Nanobody design against an archaeal methylated-DNA--protein-cysteine methyltransferase

The target was a methylated-DNA--protein-cysteine methyltransferase from Archaea, possibly a single domain of it: MGKLKYSTLKEITYTLLQLVPIGKVTTYKLLSEIVGKSPRLIGKVLAENKEIIVIPCHRVIKHSGDIGGYSLGIEFKKKLLEIEGLKICKIGNKLVVSKKNIVNLKEILELR

The starting nanobody, numbered sequentially along its chain, was: EVQLVESGGGLVQAGGSLRLSCVASGINISNNLLAWYRQPPGNERDWVATIIEDLTFYADSVKGRFTVSRDNAKNTLYLQMNSLEPEDTATYYCWDNKAKIWGQGTLVTVSS

Predicted structure:
Amino acid sequence: MGKLKYSTLKEITYTLLQLVPIGKVTTYKLLSEIVGKSPRLIGKVLAENKEIIVIPCHRVIKHSGDIGGYSLGIEFKKKLLEIEGLKICKIGNKLVVSKKNIVNLKEILELR
Amino acid sequence: EVQLVESGGGLVQAGGSLRLSCVASGINISNNLLAWYRQPPGNERDWVATIIEDLTFYADSVKGRFTVSRDNAKNTLYLQMNSLEPEDTATYYCWDNKAKIWGQGTLVTVSS
């Protein structure tokens, strides 16, 4: 079985992110399932994005709805999501969006 | 016709300053998310700075040296670059996130 090059992994992941429309989000879990790599590796790939905003890594959140961290700070991520039309609530010390905003990339790609 | 036109690039000695302009035509950039990116010769295009309303965000490599601003009356985005280093040598592009358009770029060369 061939080894997937890291550069190819990054390219696939960034391409998938560009399918997530403005005002919607995806999750580390969904990306992990589609790409076939751990959520931690997905997180590393996202943190290495040099074309932030254009490649919308800010649209990746935790499955719980918690927007999570961002390499450039959580306030920046919050503002990017808000300008895109997402409503963010503070629940305790977490920033959360409704799970209704999660797009199912598997359905967009017609994967089962 | 909708376009972004960067200007103000040139050759400057290390430690010097330049001010880049990005003039928009055919589109109103007020309230848009605007950003500067740069592409060093032979390398990937990297994010530099973003302005969202009155908030500004910077890449770590330029924080404290570069200032992004906008003049809505002139429909123009600016990047003030101080304390320039040879590593800042790149073609600089502006980006309007709503229209999904790039400018043509302006070359900044910083000599040691």

Every structure and outcome here came from a structural model, so these effects are plausible predictions that no measurement has confirmed.

Step 1. We begin with F57A, in the nanobody's CDR2, where the phenylalanine lay against F76 on a target helix. The swap ranked worse than the starting design, which remained the template for further swaps. The model could no longer place the nanobody with confidence. Alanine keeps only a methyl group, so the likely cost was the loss of packing between two aromatic rings.

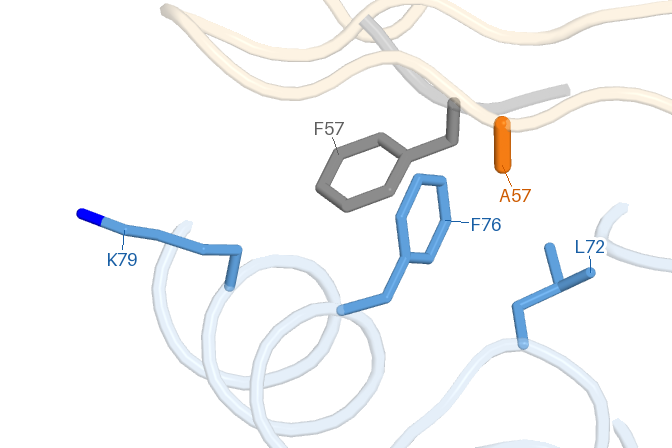
F57A near target residues L72, F76 and K79, with the old side chain in gray, the new one in orange and the target's residues in blue. Each close-up shows one of several predicted models, with close polar atoms joined by dashes; some don't hold up in repeat predictions, and the text doesn't count them.

Step 2. Staying in CDR2, take I52M. The nanobody's I52 rested on the target's I83. By the model, the methionine variant was less likely to bind, and it had no reliable pose. Both side chains are hydrophobic, but isoleucine is branched and compact while methionine is long and flexible, so shape probably mattered here.

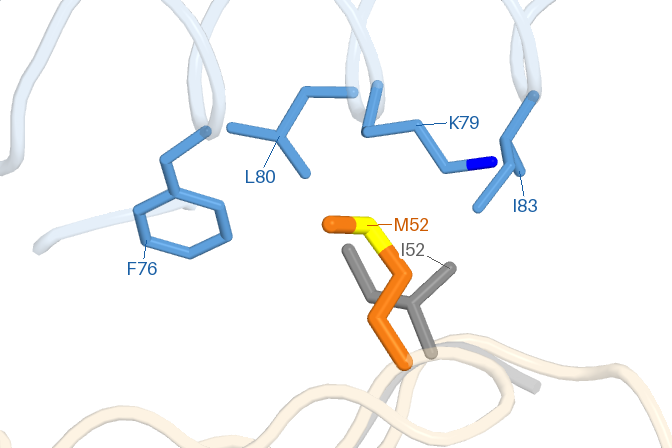
I52M beside the target's F76, K79, L80 and I83.

Step 3. Over in CDR3, N97R replaced an asparagine that only grazed the target's I53. Predicted affinity was lower, and the position of the nanobody became uncertain. So faint a contact explains little, though a long, charged side chain may have been hard to accommodate next to that isoleucine.

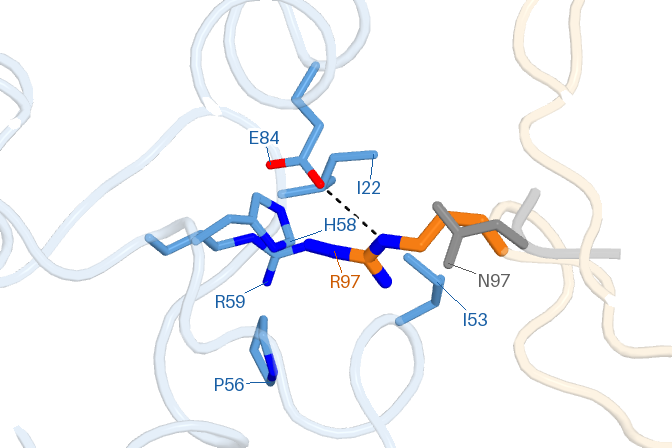
N97R among target residues I22, I53, P56, H58, R59 and E84.

Step 4. Back at the phenylalanine that lay on the target's F76, the swap was F57I. This was predicted to destabilize the complex, and no trustworthy arrangement of the two proteins emerged. Isoleucine kept the position oily, so we might infer that F76 was better served by the breadth and reach of a flat ring.

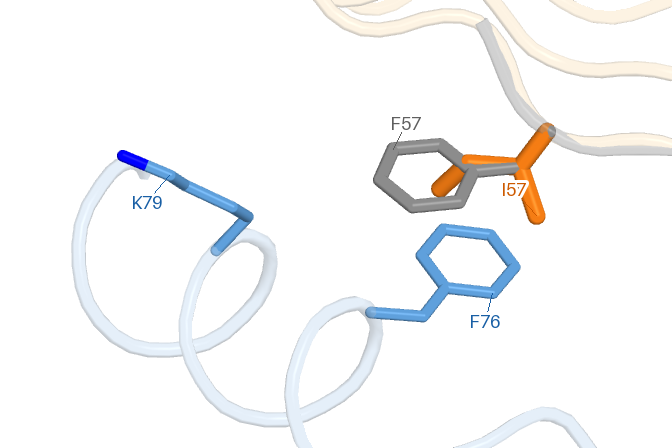
F57I laid onto the earlier design's pose, with the target's F76 and K79.

Step 5. Now consider T50H. This CDR2 threonine sat against both I53, in a target loop, and the target's helical F76. The swap was expected to hurt, and the model did not settle on a pose. A plausible reading is that the space between loop and helix fitted a small side chain and had little room for an imidazole ring.

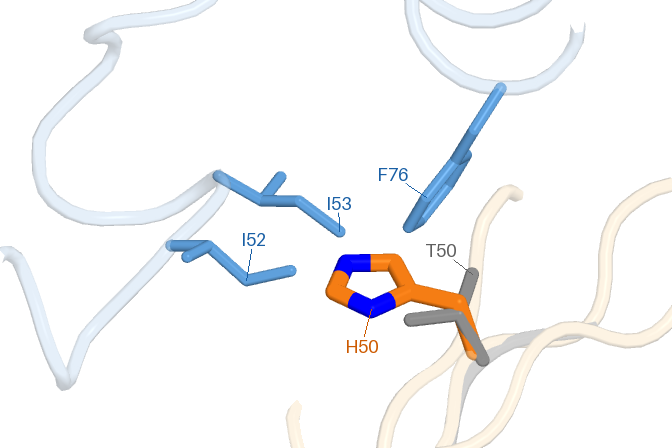
T50H superimposed on the earlier design's pose, near target residues I52, I53 and F76.

Step 6. Further along CDR2, L55D changed a leucine that leaned on the target's K79. Predicted affinity was higher, and this design became the template. The aspartate formed a salt bridge with K79. Elsewhere, the nanobody's L33 and I52 both gained packing against the target's L80, and its N97 settled onto the target's I53. Leucine could meet only the lysine's hydrocarbon stem, whereas aspartate could answer its charge, and that pairing may have seated the neighboring residues more closely.

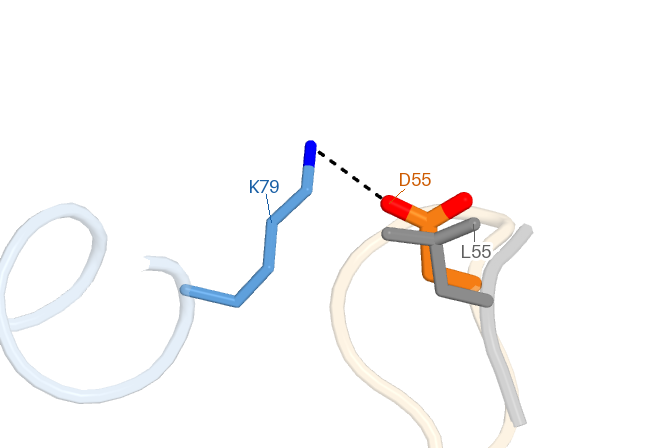
L55D with the target's K79.

Step 7. With D55 in place, we turn to L33I in CDR1. The leucine touched the target's I53, L80 and I83. This variant ranked far worse than the template and could not be docked convincingly. Notice that the two residues are isomers, differing in where the side chain branches. Moving the branch next to the backbone probably spoiled a close fit into that hydrophobic cluster.

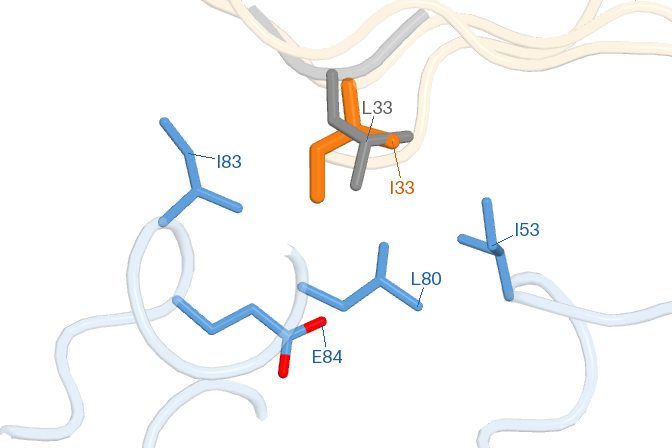
L33I facing target residues I53, L80, I83 and E84.

Step 8. Here two swaps came together, T50Q and F57I. The threonine contacted the target's I53 and F76, and the phenylalanine now contacted its F76 and K79. The pair was predicted to destabilize the complex greatly, leaving no dependable pose. Both swaps altered the cover over F76, one adding a longer polar group and the other removing a ring, but this step could not divide the blame between them.

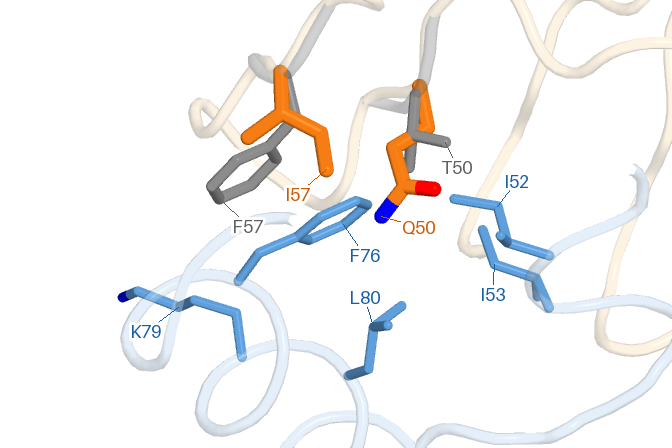
T50Q and F57I laid onto the earlier design's pose, with the target's I52, I53, F76, K79 and L80.

Step 9. Next came I52F. In the template, the nanobody's isoleucine nestled among F76, K79, L80 and I83, along one face of the target helix. The model judged the variant much less likely to bind and was unsure where to put it. A rigid ring was presumably too bulky for a site that isoleucine already filled.

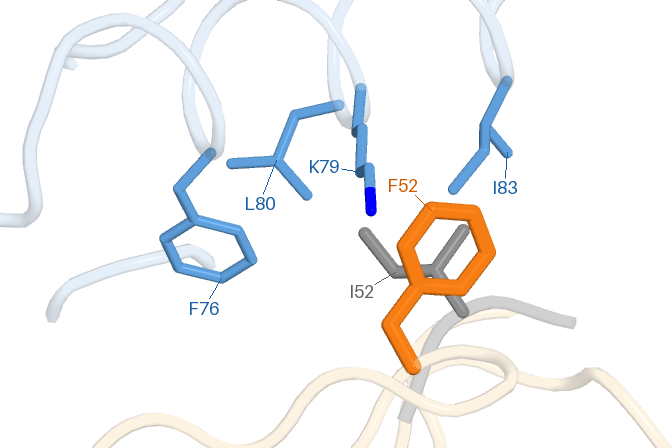
I52F against target residues F76, K79, L80 and I83.

Step 10. Another pair in CDR2 was T50L with E53Y. The threonine touched the target's I53 and F76, and the glutamate lay against its I83. Together they were expected to hurt. Each new side chain kept its predecessor's partners, but look at the neighbors: the nanobody's W47 lost the target's F76, and its I52 lost both F76 and L80. The added bulk may have propped the surfaces apart, although neither swap was tested alone.

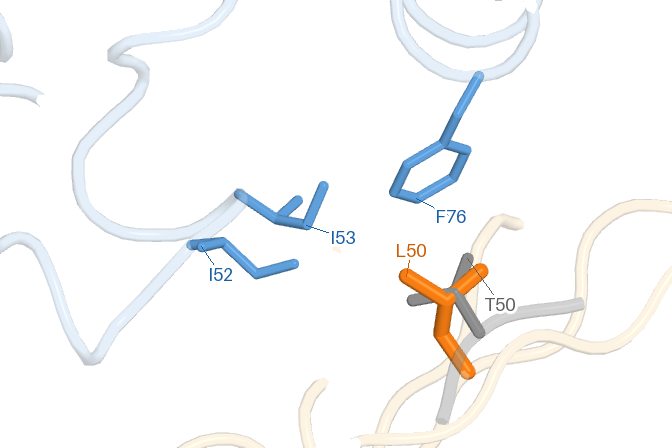
T50L with the target's I52, I53 and F76.

Step 11. F57D put an acid in place of the ring that rested on the target's F76 and K79. Predicted affinity was much lower, and no credible pose was found. An aspartate might in principle pair with K79, as D55 did. At this position, however, covering F76 apparently mattered more, and a small charged group is poorly suited to that job.

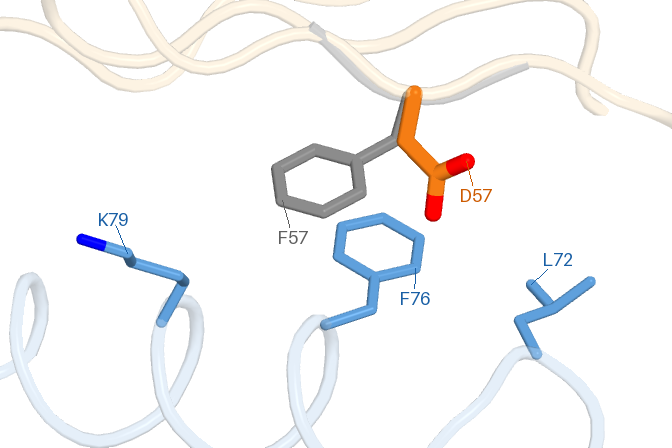
F57D superimposed on the earlier design's pose, near target residues L72, F76 and K79.

Step 12. F57I then returned on its own, this time in the template carrying D55, where the phenylalanine touched the target's F76 and K79. It ranked far worse, again with an uncertain placement. The salt bridge nearby evidently could not make up for the missing ring. This swap alone would also have been enough to account for the large drop in step 8.

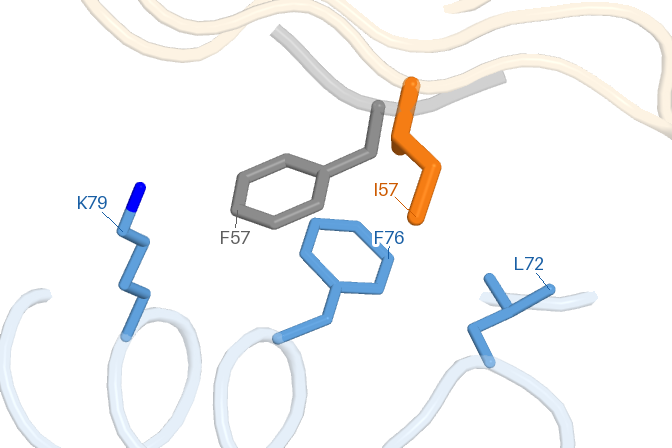
F57I beside the target's L72, F76 and K79.

Step 13. D54S changed a CDR2 aspartate that had no lasting contact with the target. By the model, this design was more likely to bind, and it took over as the template. The serine made no consistent contact either, and the nanobody's I52 actually lost its packing on the target's F76. The contacts did not explain the gain; an effect on the loop's shape or charge is only a guess.

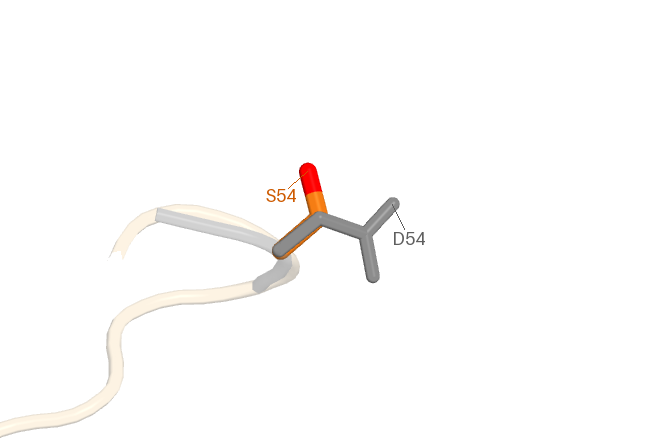
D54S, with no target residue close enough to be drawn.

Step 14. On the template with S54 and D55, I52V shortened the nanobody side chain that touched the target's K79, L80 and I83. The swap was predicted to destabilize the complex. Valine held on to K79 and I83 but no longer reached L80. The nanobody's E53 gained a salt bridge with K79, while its N97 lost a hydrogen bond to the target's E84. Being one carbon shorter, valine probably left the site underfilled, and the new charge pair did not appear to compensate.

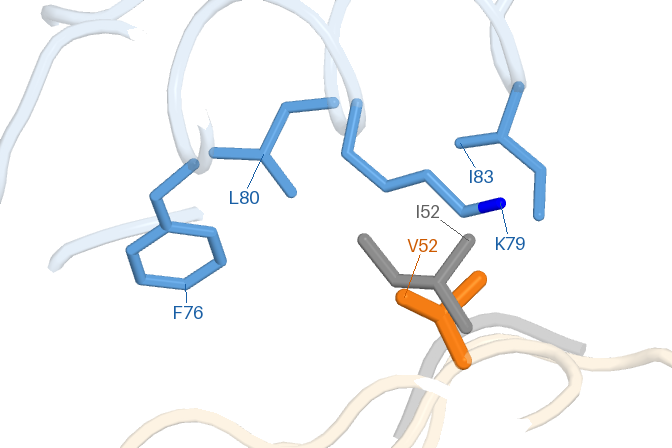
I52V with target residues F76, K79, L80 and I83.

Step 15. Now take N31L and I52L together. The nanobody's N31, in CDR1, just brushed the target's I83, while its I52 sat against K79, L80 and I83. The combination was expected to hurt badly, and the model offered no firm pose. Given the earlier swaps at position 52, the altered branching there is a reasonable suspect, but N31L could have contributed too.

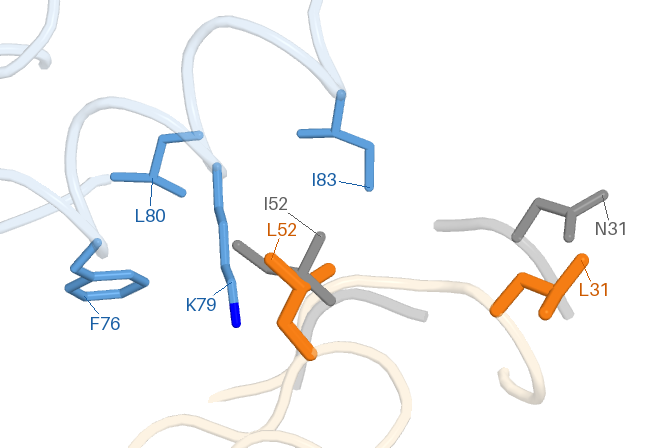
I52L and N31L near the target's F76, K79, L80 and I83.

Step 16. In CDR3, two lysines changed at once, through K98F and K100R. K98 had no persistent partner on the target, and K100 lay against the target's I22. Predicted affinity was much higher, and both swaps were carried into the template. F98 packed against the target's I22 and I83, R100 made only glancing contact with its Q18, and the nanobody's I52 regained the target's F76. A ring spanning two isoleucines is an attractive explanation, since it would extend the hydrophobic interface, but the separate contributions of the swaps were not resolved.

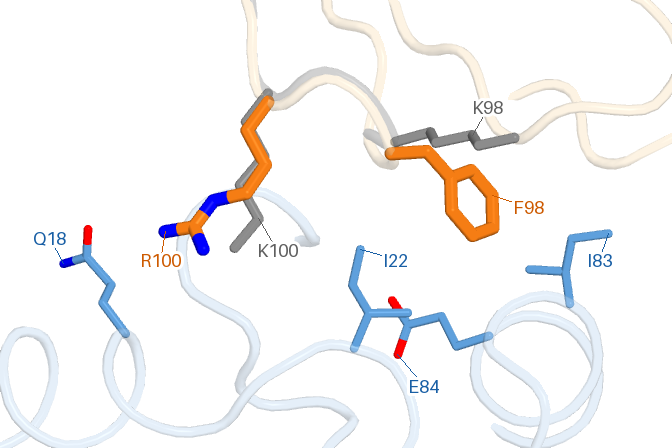
K98F and K100R with target residues Q18, I22, I83 and E84.

Step 17. Right next to F98, N97E replaced an asparagine that packed on the target's I53 and made a hydrogen bond to its E84. This design ranked far worse than the template. The glutamate touched the target's I22 and I53 and formed a salt bridge with R59, but it also sat close to the negative E84, and the nanobody's R100 came near the positive R59. Trading a hydrogen bond for these like-charge encounters probably outweighed the salt bridge. With arginine also disfavored here, a compact, neutral amide seemed the better match.

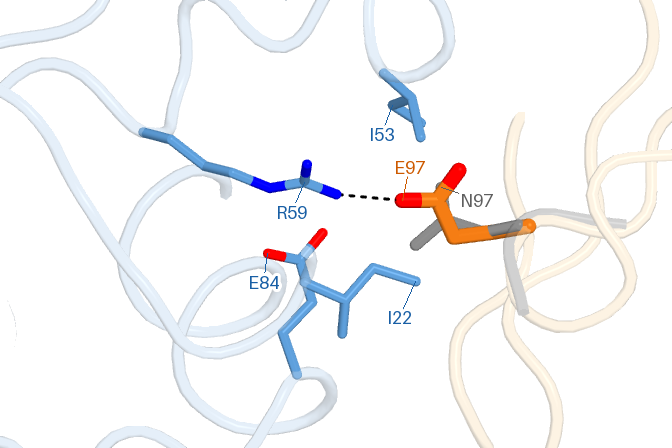
N97E among the target's I22, I53, R59 and E84.

The best design overall was therefore the template from step 16, carrying D54S, L55D, K98F and K100R. It ranked far better than the start, and the model was confident in its interface. Its sequence was: EVQLVESGGGLVQAGGSLRLSCVASGINISNNLLAWYRQPPGNERDWVATIIESDTFYADSVKGRFTVSRDNAKNTLYLQMNSLEPEDTATYYCWDNFARIWGQGTLVTVSS

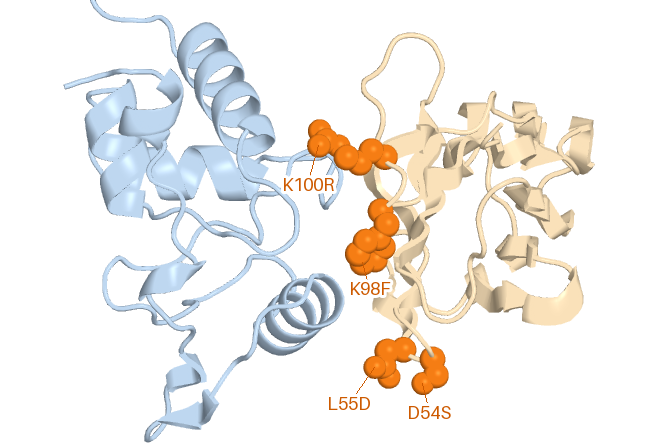
The whole final complex, with the target in pale blue, the nanobody in pale orange and the side chains that differ from the start as orange spheres.

So what does this target want from a binder? The predictions favor closely fitted hydrophobic side chains over the target's F76, L80 and I83 and the neighboring I53. On the nanobody, that means leucine at 33, isoleucine at 52, an aromatic ring at 57 and a small residue such as threonine at 50. They also favor F98 reaching the target's I22 and I83, though it was only tested alongside R100.

Around that core, the predictions favor an aspartate at nanobody position 55 to meet the target's K79, a neutral hydrogen-bonding residue at 97 to meet its E84 and, for unclear reasons, serine at 54. The framework supplied the rest of the modelled interface, and none of it was varied. Its Y37, R45, D46, W47 and W102, together with W95 in CDR3, held the target loop from K50 to V54 through packing, hydrogen bonds involving the backbone and a salt bridge from the nanobody's R45 to the target's E51.

As for what to avoid, the predictions argue against removing the nanobody's ring at 57, enlarging position 50, putting a charge at 97, or changing size or branching at 33 and 52, where even conservative swaps were expected to weaken binding.